Scientist: The target is a DUF1488 domain-containing protein from Sphingomonas: MPNTGLTIDTATFTDNPTDYQVEFTGTVDDEQQQFAVKYSALEALAGEQTLDDPLSVAQAQTARLAEAAGKALGRGQASDLVTIGEGDLL

The starting antibody Fv, numbered sequentially along each chain, is: VH: EVQLVQSGAEVKKPGESLKISCKGSGYSDDLIGVGWVRQMPGKGLEWMGMIVLITSKAYYSEKFKVQVTISADKSISTAYLQWSSLKASDTAMYYCARPKGESDTQYEYWGQGTLVTVSS VL: DIVMTQTPLSLSVTPGQPASISCRSSQSLVRYDGRTYLHWYLQKPGQSPQLLIYEASNRASGVPDRFSGSGSGTDFTLKISRVEAEDVGVYYCMQQYNVPNTFGQGTKVEIK

Predicted complex (target, then binder):
């Protein structure tokens, strides 16, 4: 199947516990887009890995995050920040 | 309705340990974070730290980082604030607070406060 | 740490007159989502703090419309259009942009 064209810059993963999310930059067709994945979605991705290190979970799950980011981008209005929830993992 | 109920007032001596609690009800399944706020007698509010229940990770203001331990028991929707060795300067009112859910940072719900008095 | 500076620290207001409280942050409180992570809390005498205004300008549930918040970036204002006796207490701005979260010093509002 064709790729979504979304690439996550894994060096930009930043933990934001105040908003209960990990933030990152992705690139879609050479354009940068800011994303946030909520801790609840990240917990669903963790499987047996604990969420006590959300950045480590995000790094381990980059492929699934890229897929979810593309889904979230595709459903939402144009936005400076695209938020990824549990519903974007299906 | 969401409620945060804190443990009762404490009178302690310097050097004693203490663990106070903040139990949530009404929205316990979605309790993402609980913050702790200190108010010394006649003084303003100070954010001490918070625990994020889903990660079990506590975050602290630098001032309080080695002074207290913040923990939680998710199974009973309860957060804790703990001292291993109290000082007289720990005399204060302690509030817990939480947001409505993971999409909000503002503290919608506050406990009634726990007065801790530390004197010889 | 983000420093929050409130002015004035104390207000004495004639009933029915307006009041205005300023809060300044040491850095912008606007994130990429366009939201402003600045909140106002009121602590009435003998009570727990209560949420008054969230995200700079939104009134919390049950807050009378005489309370309004405004501001952007680093400069924020809470206004009470007509102060009533029940508005007495200490008003705090608070940033929840990052950890550690921080309060302003508080502004004590009293009736003269």
């Amino acid at each position: 199947m064709p790729n979504t064209g979304l690439t996550i810059d894994t060096a930009t993963f930043t933990d934001n516990p105040t908003d209960y999310q990990v933030e990152f930059t992705g690139t879609v067709d050479d354009e940068q887009q800011q994303f946030a994945v909520k801790y609840s979605a990240l917990e669903a991705l963790a499987g047996e890995q604990t969420l006590d290190d959300p950045l480590s979970v995000a790094q381990a799950q980059t492929a699934r995050l890229a897929e979810a980011a593309g889904k979230a981008l595709g459903r939402g209005q144009a936005s400076d920040l695209v938020t990824i929830g549990e519903g974007d993992l299906l | 309705e969401v409620q945060l109920v804190q443990s009762g007032a404490e009178v302690k001596k310097p050097g004693e340990s203490l663990k106070i609690s903040c139990k949530g009800s009404g929205y316990s399944d979605d309790l993402i974070g609980v913050g702790w706020v200190r108010q010394m007698p006649g003084k303003g509010l100070e954010w001490m730290g918070m625990i994020v229940l889903i990660t079990s990770k506590a975050y602290y203001s630098e001032k309080f980082k080695v002074q207290v331990t913040i923990s939680a028991d998710k199974s009973i929707s309860t957060a804790y604030l703990q001292w291993s060795s109290l000082k007289a300067s720990d005399t204060a009112m302690y509030y817990c607070a939480r947001p409505k859910g993971e999409s909000d940072t503002q503290y919608e719900y506050w406990g009634q406060g726990t007065l801790v008095t530390v004197s010889s | 740490d983000i420093v929050m500076t409130q002015t004035p620290l104390s207000l004495s207001v004639t009933p029915g007159q307006p009041a205005s409280i300023s809060c300044r942050s040491s850095q912008s409180l606007v994130r990429y989502d366009g939201r402003t992570y600045l909140h106002w809390y009121l602590q009435k005498p003998g009570q727990s703090p209560q949420l008054l205004i969230y995200e700079a300008s939104n009134r919390a549930s049950g807050v009378p419309d005489r309370f309004s918040g405004s501001g952007s970036g680093t400069d924020f204002t809470l206004k009470i259009s007509r102060v009533e006796a029940e508005d007495v207490g200490v008003y705090y701005c608070m940033q929840q942009y990052n950890v550690p979260n921080t309060f302003g010093q508080g502004t004590k509002v009293e009736i003269k």

Colleague: The complexes are models, so both the structures and the binding outcomes are predictions rather than measurements.

Scientist: Could heavy-chain p.Asp104Leu cost the binder some of its grip?

Colleague: No, the predicted grip stays much as before. Acidic or hydrophobic, this CDR-H3 residue only grazes target Tyr20, so its chemistry probably matters little. The starting design remains the parent.

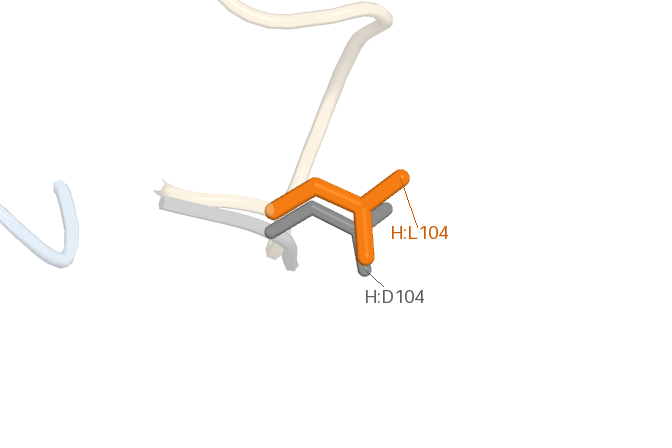
Heavy-chain p.Asp104Leu has its old side chain in gray and its new one in orange, with no target residue (blue in close-ups) near enough to draw. In every panel, a dashed line is a polar contact in that particular model; the description keeps to bonds found in a majority of the models.

Scientist: Could light-chain p.Arg31Phe give a tighter hold?

Colleague: No, the modelled hold stays similar. In CDR-L1, a salt bridge to target Glu23 becomes packing against the same residue, while heavy-chain Tyr59 loses its hydrogen bond to target Asp15. The parent keeps arginine.

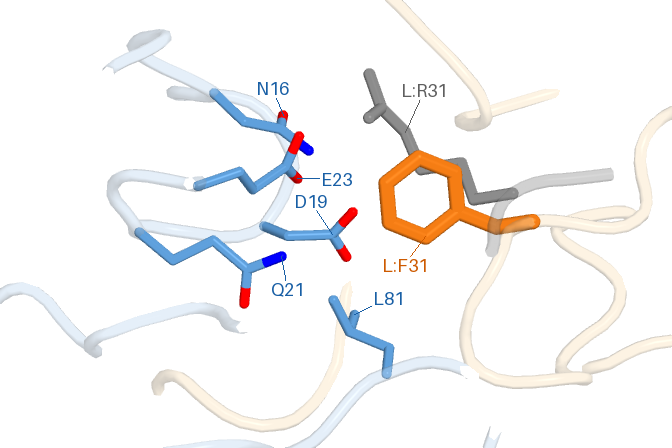
Light-chain p.Arg31Phe is shown with target Asn16, Asp19, Gln21, Glu23 and Leu81.

Scientist: Up, down or flat: how does heavy-chain p.Tyr59Ser affect binding?

Colleague: Down, in the prediction. This CDR-H2 tyrosine hydrogen-bonds to target Asp15 and rests against target Pro17. Serine loses the bond and hardly reaches the proline. A new salt bridge from light-chain Arg31 to target Asp19 apparently cannot compensate, and the swap is dropped.

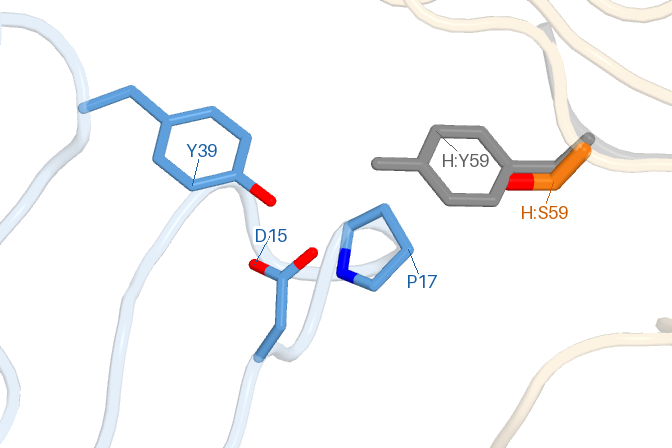
Heavy-chain p.Tyr59Ser is shown with target Asp15, Pro17 and Tyr39.

Scientist: Could heavy-chain p.Tyr59Ile loosen the grip?

Colleague: No, the computed grip is about the same. Isoleucine also loses the hydrogen bond but still covers target Pro17, suggesting that nonpolar bulk is what serine lacks. Among other shifts, heavy-chain Lys57 gains a salt bridge to target Asp15, which may help too. Tyrosine stays.

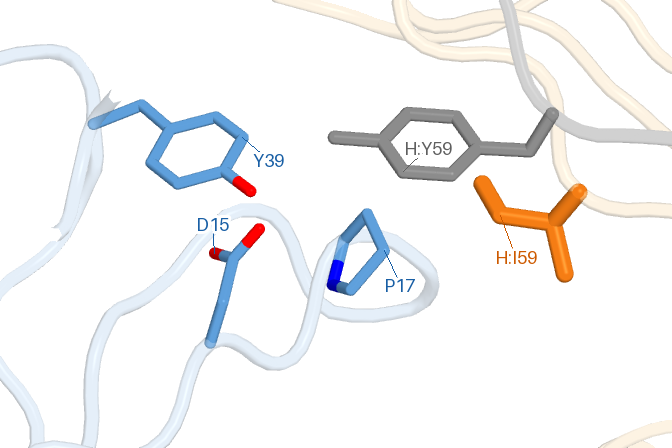
Heavy-chain p.Tyr59Ile is shown with target Asp15, Pro17 and Tyr39.

Scientist: Could heavy-chain p.Ile32Tyr strengthen the hold?

Colleague: No, a similar hold is expected. The CDR-H1 isoleucine sits against target Tyr20, whereas the larger tyrosine only brushes it. The contacts do not explain why that loss is tolerated. The parent is unchanged.

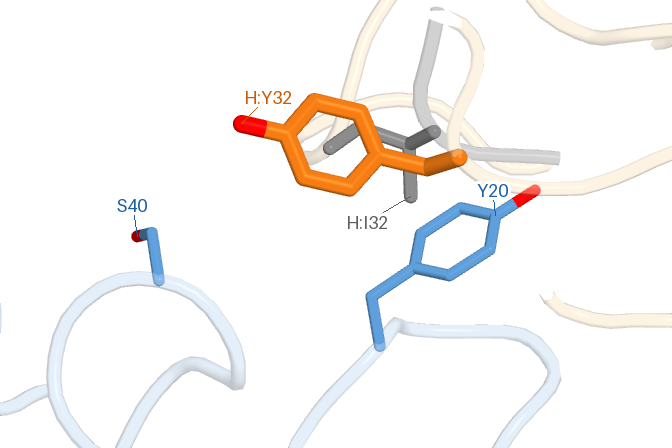
Heavy-chain p.Ile32Tyr is shown with target Tyr20 and Ser40.

Scientist: Is binding up, down or flat with heavy-chain p.Thr105Arg?

Colleague: Flat, as modelled. Arginine keeps this CDR-H3 position's packing against target Thr18 and Asp19 and adds a salt bridge to the aspartate. However, light-chain Tyr37 loses its hydrogen bond and packing there, so gain and loss may cancel. Threonine stays.

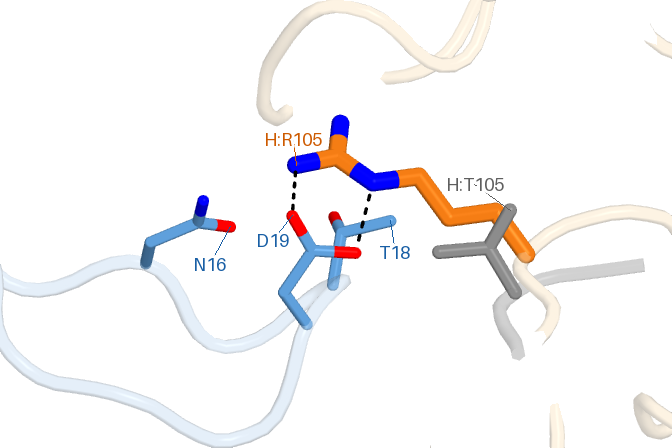
Heavy-chain p.Thr105Arg is shown with target Asn16, Thr18 and Asp19.

Scientist: Could light-chain p.Gln96His cost some grip?

Colleague: No, the predicted grip holds steady. Both side chains in CDR-L3 only skim target Thr18. Target Asp19 gains a salt bridge with light-chain Arg31 and is no longer close to the like charge of light-chain Asp33, yet no benefit shows. The candidate is set aside.

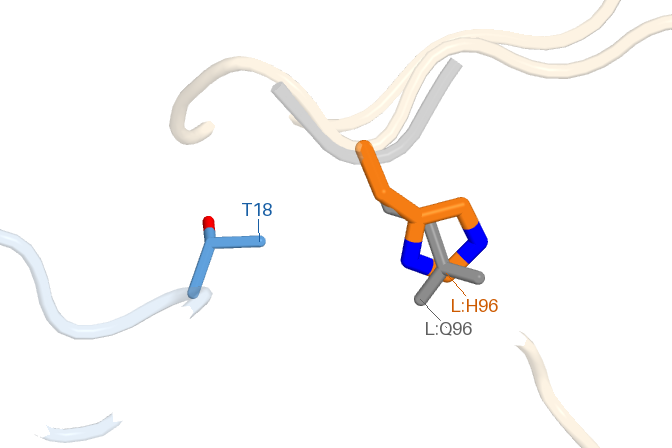
Light-chain p.Gln96His is shown with target Thr18.

Scientist: Could heavy-chain p.Gly33Ser give a tighter hold?

Colleague: Yes, a tighter hold is predicted. Glycine in CDR-H1 scarcely meets target Tyr20, but serine packs against it and forms a hydrogen bond. A small polar side chain plausibly suits the space beside a tyrosine. Although heavy-chain Tyr59 loses its bond to target Asp15, and heavy-chain Glu102 its packing against target Tyr20, this candidate becomes the parent.

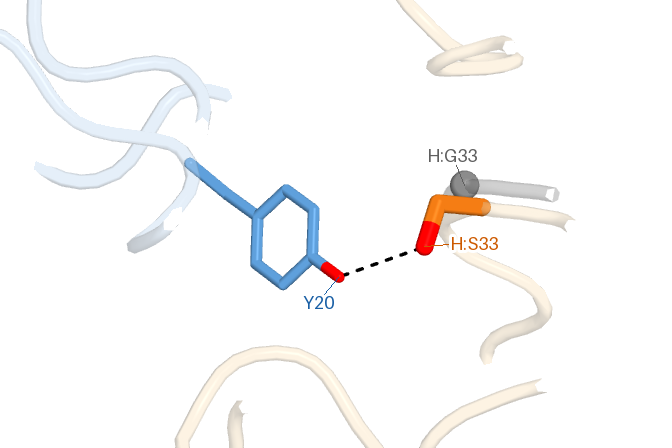
Heavy-chain p.Gly33Ser is shown with target Tyr20.

Scientist: Up, down or flat for heavy-chain p.Val52Ile?

Colleague: Flat, by prediction. Valine in CDR-H2 lies against target Tyr20 and Tyr39, and the longer isoleucine also reaches target Pro17. Elsewhere, heavy-chain Lys74 gains a salt bridge to target Glu43 while light-chain Arg31 loses its own to target Glu23. Valine seems sufficient and stays.

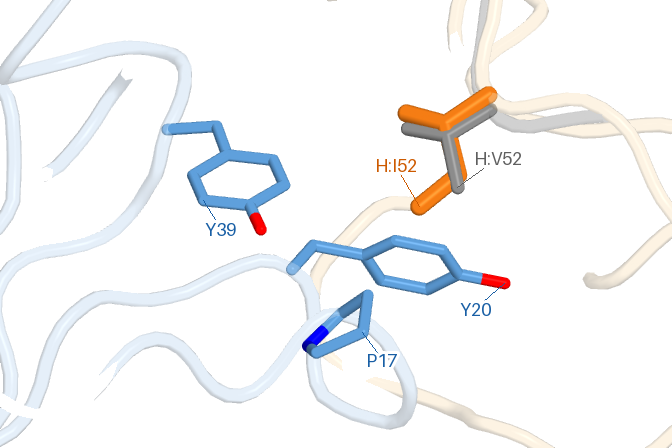
Heavy-chain p.Val52Ile is shown with target Pro17, Tyr20 and Tyr39.

Scientist: Could light-chain p.Asn98Gln weaken the grip?

Colleague: No, the modelled grip stays as before. Lengthening this CDR-L3 amide leaves it at the fringe of target Thr18, with no new interaction. The swap is not kept.

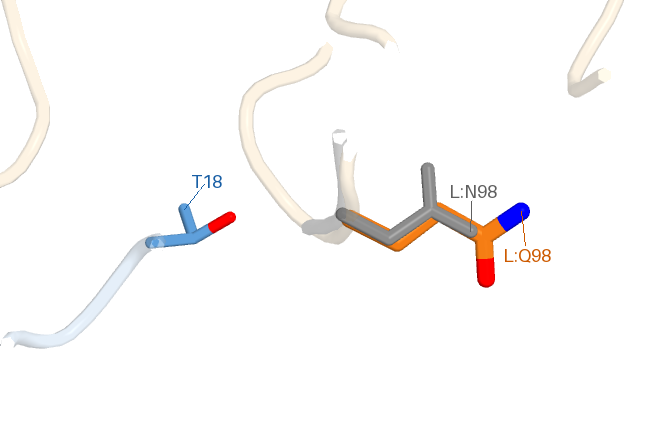
Light-chain p.Asn98Gln is shown with target Thr18.

Scientist: Could light-chain p.Asn101Tyr tighten the hold?

Colleague: Yes, the computed hold is tighter. Asparagine in CDR-L3 hardly reaches target Thr18, whereas tyrosine packs against it and hydrogen-bonds to it, probably thanks to its longer reach. The heavy chain shifts too: its Lys57 forms a salt bridge to target Asp15, its Tyr59 bonds to target Asp15 and Tyr39, and its Glu102 lets go of target Lys38 and Ser40. This candidate is the new parent.

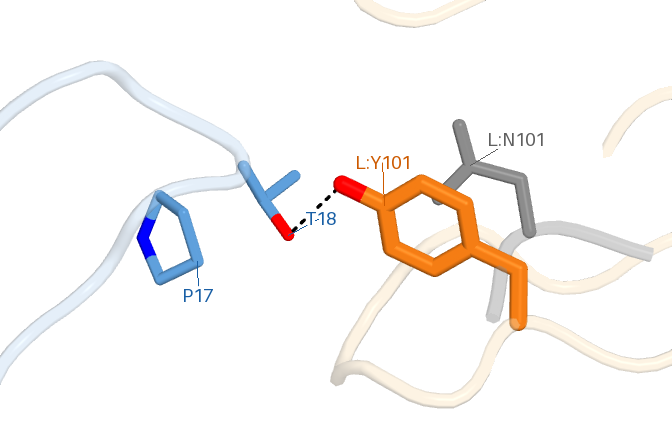
Light-chain p.Asn101Tyr is shown with target Pro17 and Thr18.

Scientist: Does light-chain p.Gln96Ala send binding up, down or leave it flat?

Colleague: Down, in the model. Alanine, like glutamine, has only marginal contact with target Thr18, so the local contacts do not explain it. The cost may be indirect: despite gains elsewhere, heavy-chain Lys57 and Tyr59 lose their links to target Asp15. The parent stands.

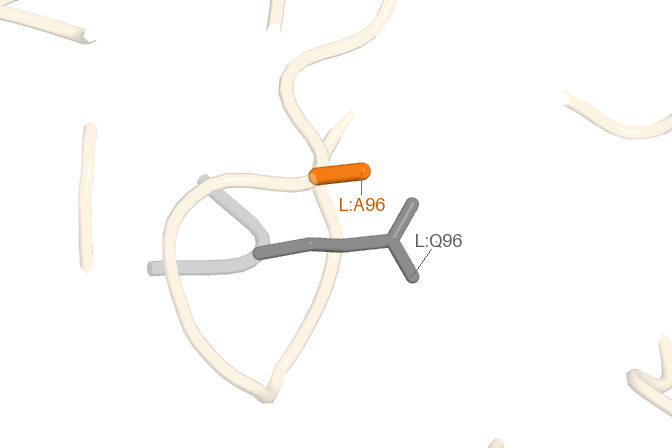
Light-chain p.Gln96Ala is shown with no target residue close enough to draw.

Scientist: Could light-chain p.Gln96Asn cost the binder some grip?

Colleague: No, the predicted grip tightens. Glutamine's glancing contact with target Thr18 becomes packing and a backbone hydrogen bond. Neither histidine, on an earlier parent, nor alanine achieves this, so asparagine's particular size and shape may let the loop settle against the threonine. The swap joins the parent.

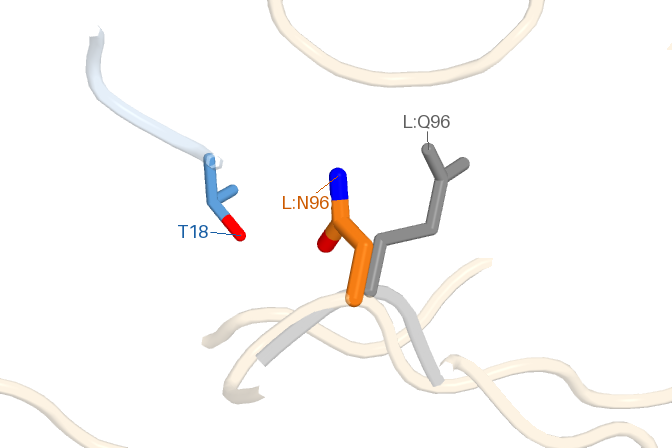
Light-chain p.Gln96Asn is shown with target Thr18.

Scientist: Could heavy-chain p.Glu102Leu give a firmer hold?

Colleague: No, the expected hold is similar. In this parent, the CDR-H3 glutamate simply leans on target Tyr20, and leucine does likewise, so the charge appears dispensable. Glutamate stays.

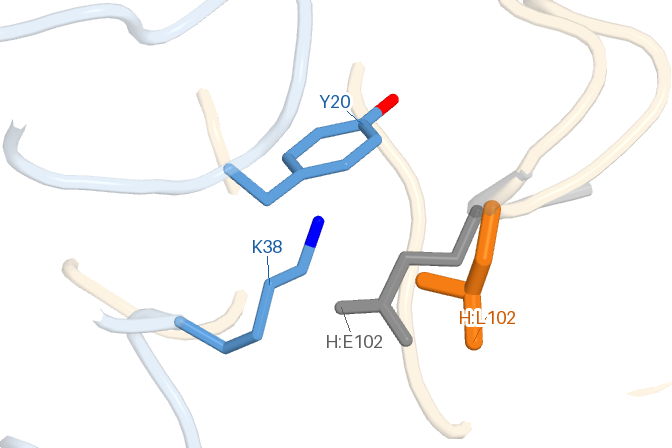
Heavy-chain p.Glu102Leu is shown with target Tyr20 and Lys38.

Scientist: Up, down or flat with light-chain p.Tyr37Arg?

Colleague: Flat is the prediction. The CDR-L1 tyrosine covers target Thr18 and Asp19 and hydrogen-bonds to the latter. Arginine replaces these contacts with a salt bridge to that aspartate, seemingly an even trade. The parent keeps tyrosine.

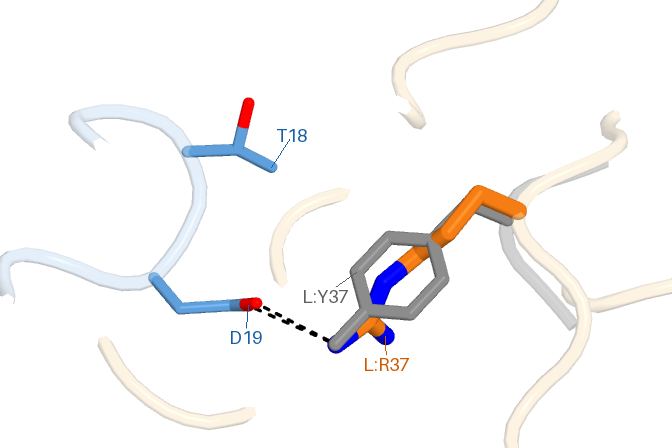
Light-chain p.Tyr37Arg is shown with target Thr18 and Asp19.

Scientist: Could heavy-chain p.Thr55Glu cost some grip?

Colleague: Yes, the predicted grip loosens sharply. Threonine in CDR-H2 nestles against target Tyr39 and Leu51. Glutamate keeps those contacts and reaches target Pro54, but brings a negative charge near target Asp15. Heavy-chain Lys57 loses its salt bridge to that aspartate, and heavy-chain Tyr59 its bond to target Tyr39. Repulsion probably outweighs the added packing, and the swap is dropped.

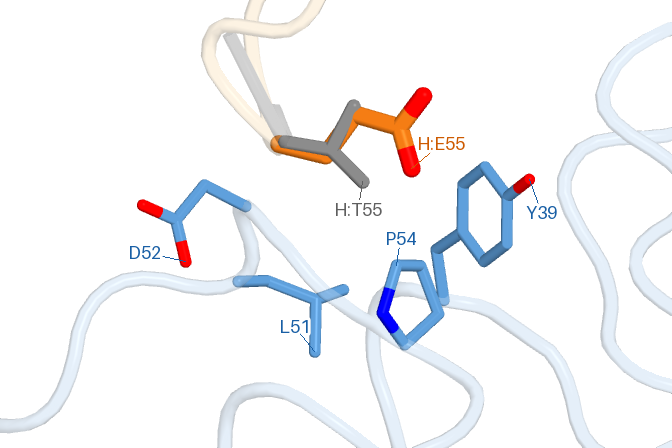
Heavy-chain p.Thr55Glu is shown with target Tyr39, Leu51, Asp52 and Pro54.

Scientist: Which candidate is best overall?

Colleague: The one combining heavy-chain p.Gly33Ser with light-chain p.Gln96Asn/p.Asn101Tyr. It is predicted to bind far better than the start, and its interface is modelled with confidence. Its sequence is: VH: EVQLVQSGAEVKKPGESLKISCKGSGYSDDLISVGWVRQMPGKGLEWMGMIVLITSKAYYSEKFKVQVTISADKSISTAYLQWSSLKASDTAMYYCARPKGESDTQYEYWGQGTLVTVSS VL: DIVMTQTPLSLSVTPGQPASISCRSSQSLVRYDGRTYLHWYLQKPGQSPQLLIYEASNRASGVPDRFSGSGSGTDFTLKISRVEAEDVGVYYCMQNYNVPYTFGQGTKVEIK

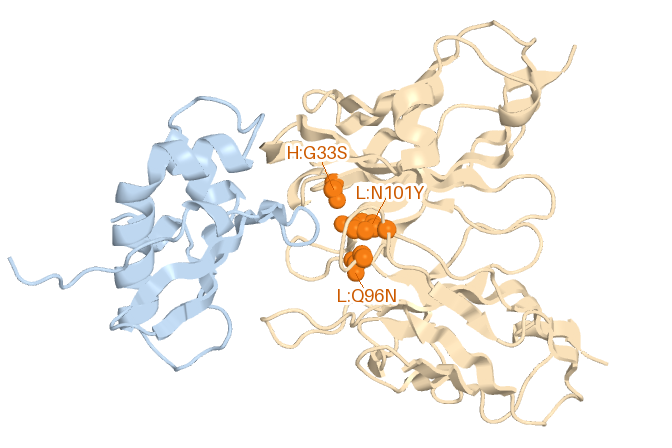
The final complex shows the target in pale blue and the binder in pale orange, with side chains that differ from the start as orange spheres.

Scientist: What does this target want from a binder?

Colleague: The predictions favor close packing combined with hydrogen bonds at target Thr18 and Tyr20. Light-chain Asn96, a short amide, and Tyr101, a long polar aromatic, serve the threonine. The small heavy-chain Ser33 serves the tyrosine, alongside the hydrophobic heavy-chain Ile32 and Val52.

They also favor bulk over target Pro17, from tyrosine or isoleucine at heavy-chain position 59, and uncharged side chains against target Tyr39, as at heavy-chain Ile54 and Thr55. The target's acids take positive or hydrogen-bonding partners: heavy-chain Lys57 and Tyr59 for Asp15, light-chain Tyr37 for Asp19, and light-chain Arg31 for Glu23.

The models argue most strongly against an acid at heavy-chain position 55, and also against shrinking heavy-chain position 59 to serine or light-chain position 96 to alanine. New salt bridges to target Asp19 bring no predicted gain when they displace existing contacts.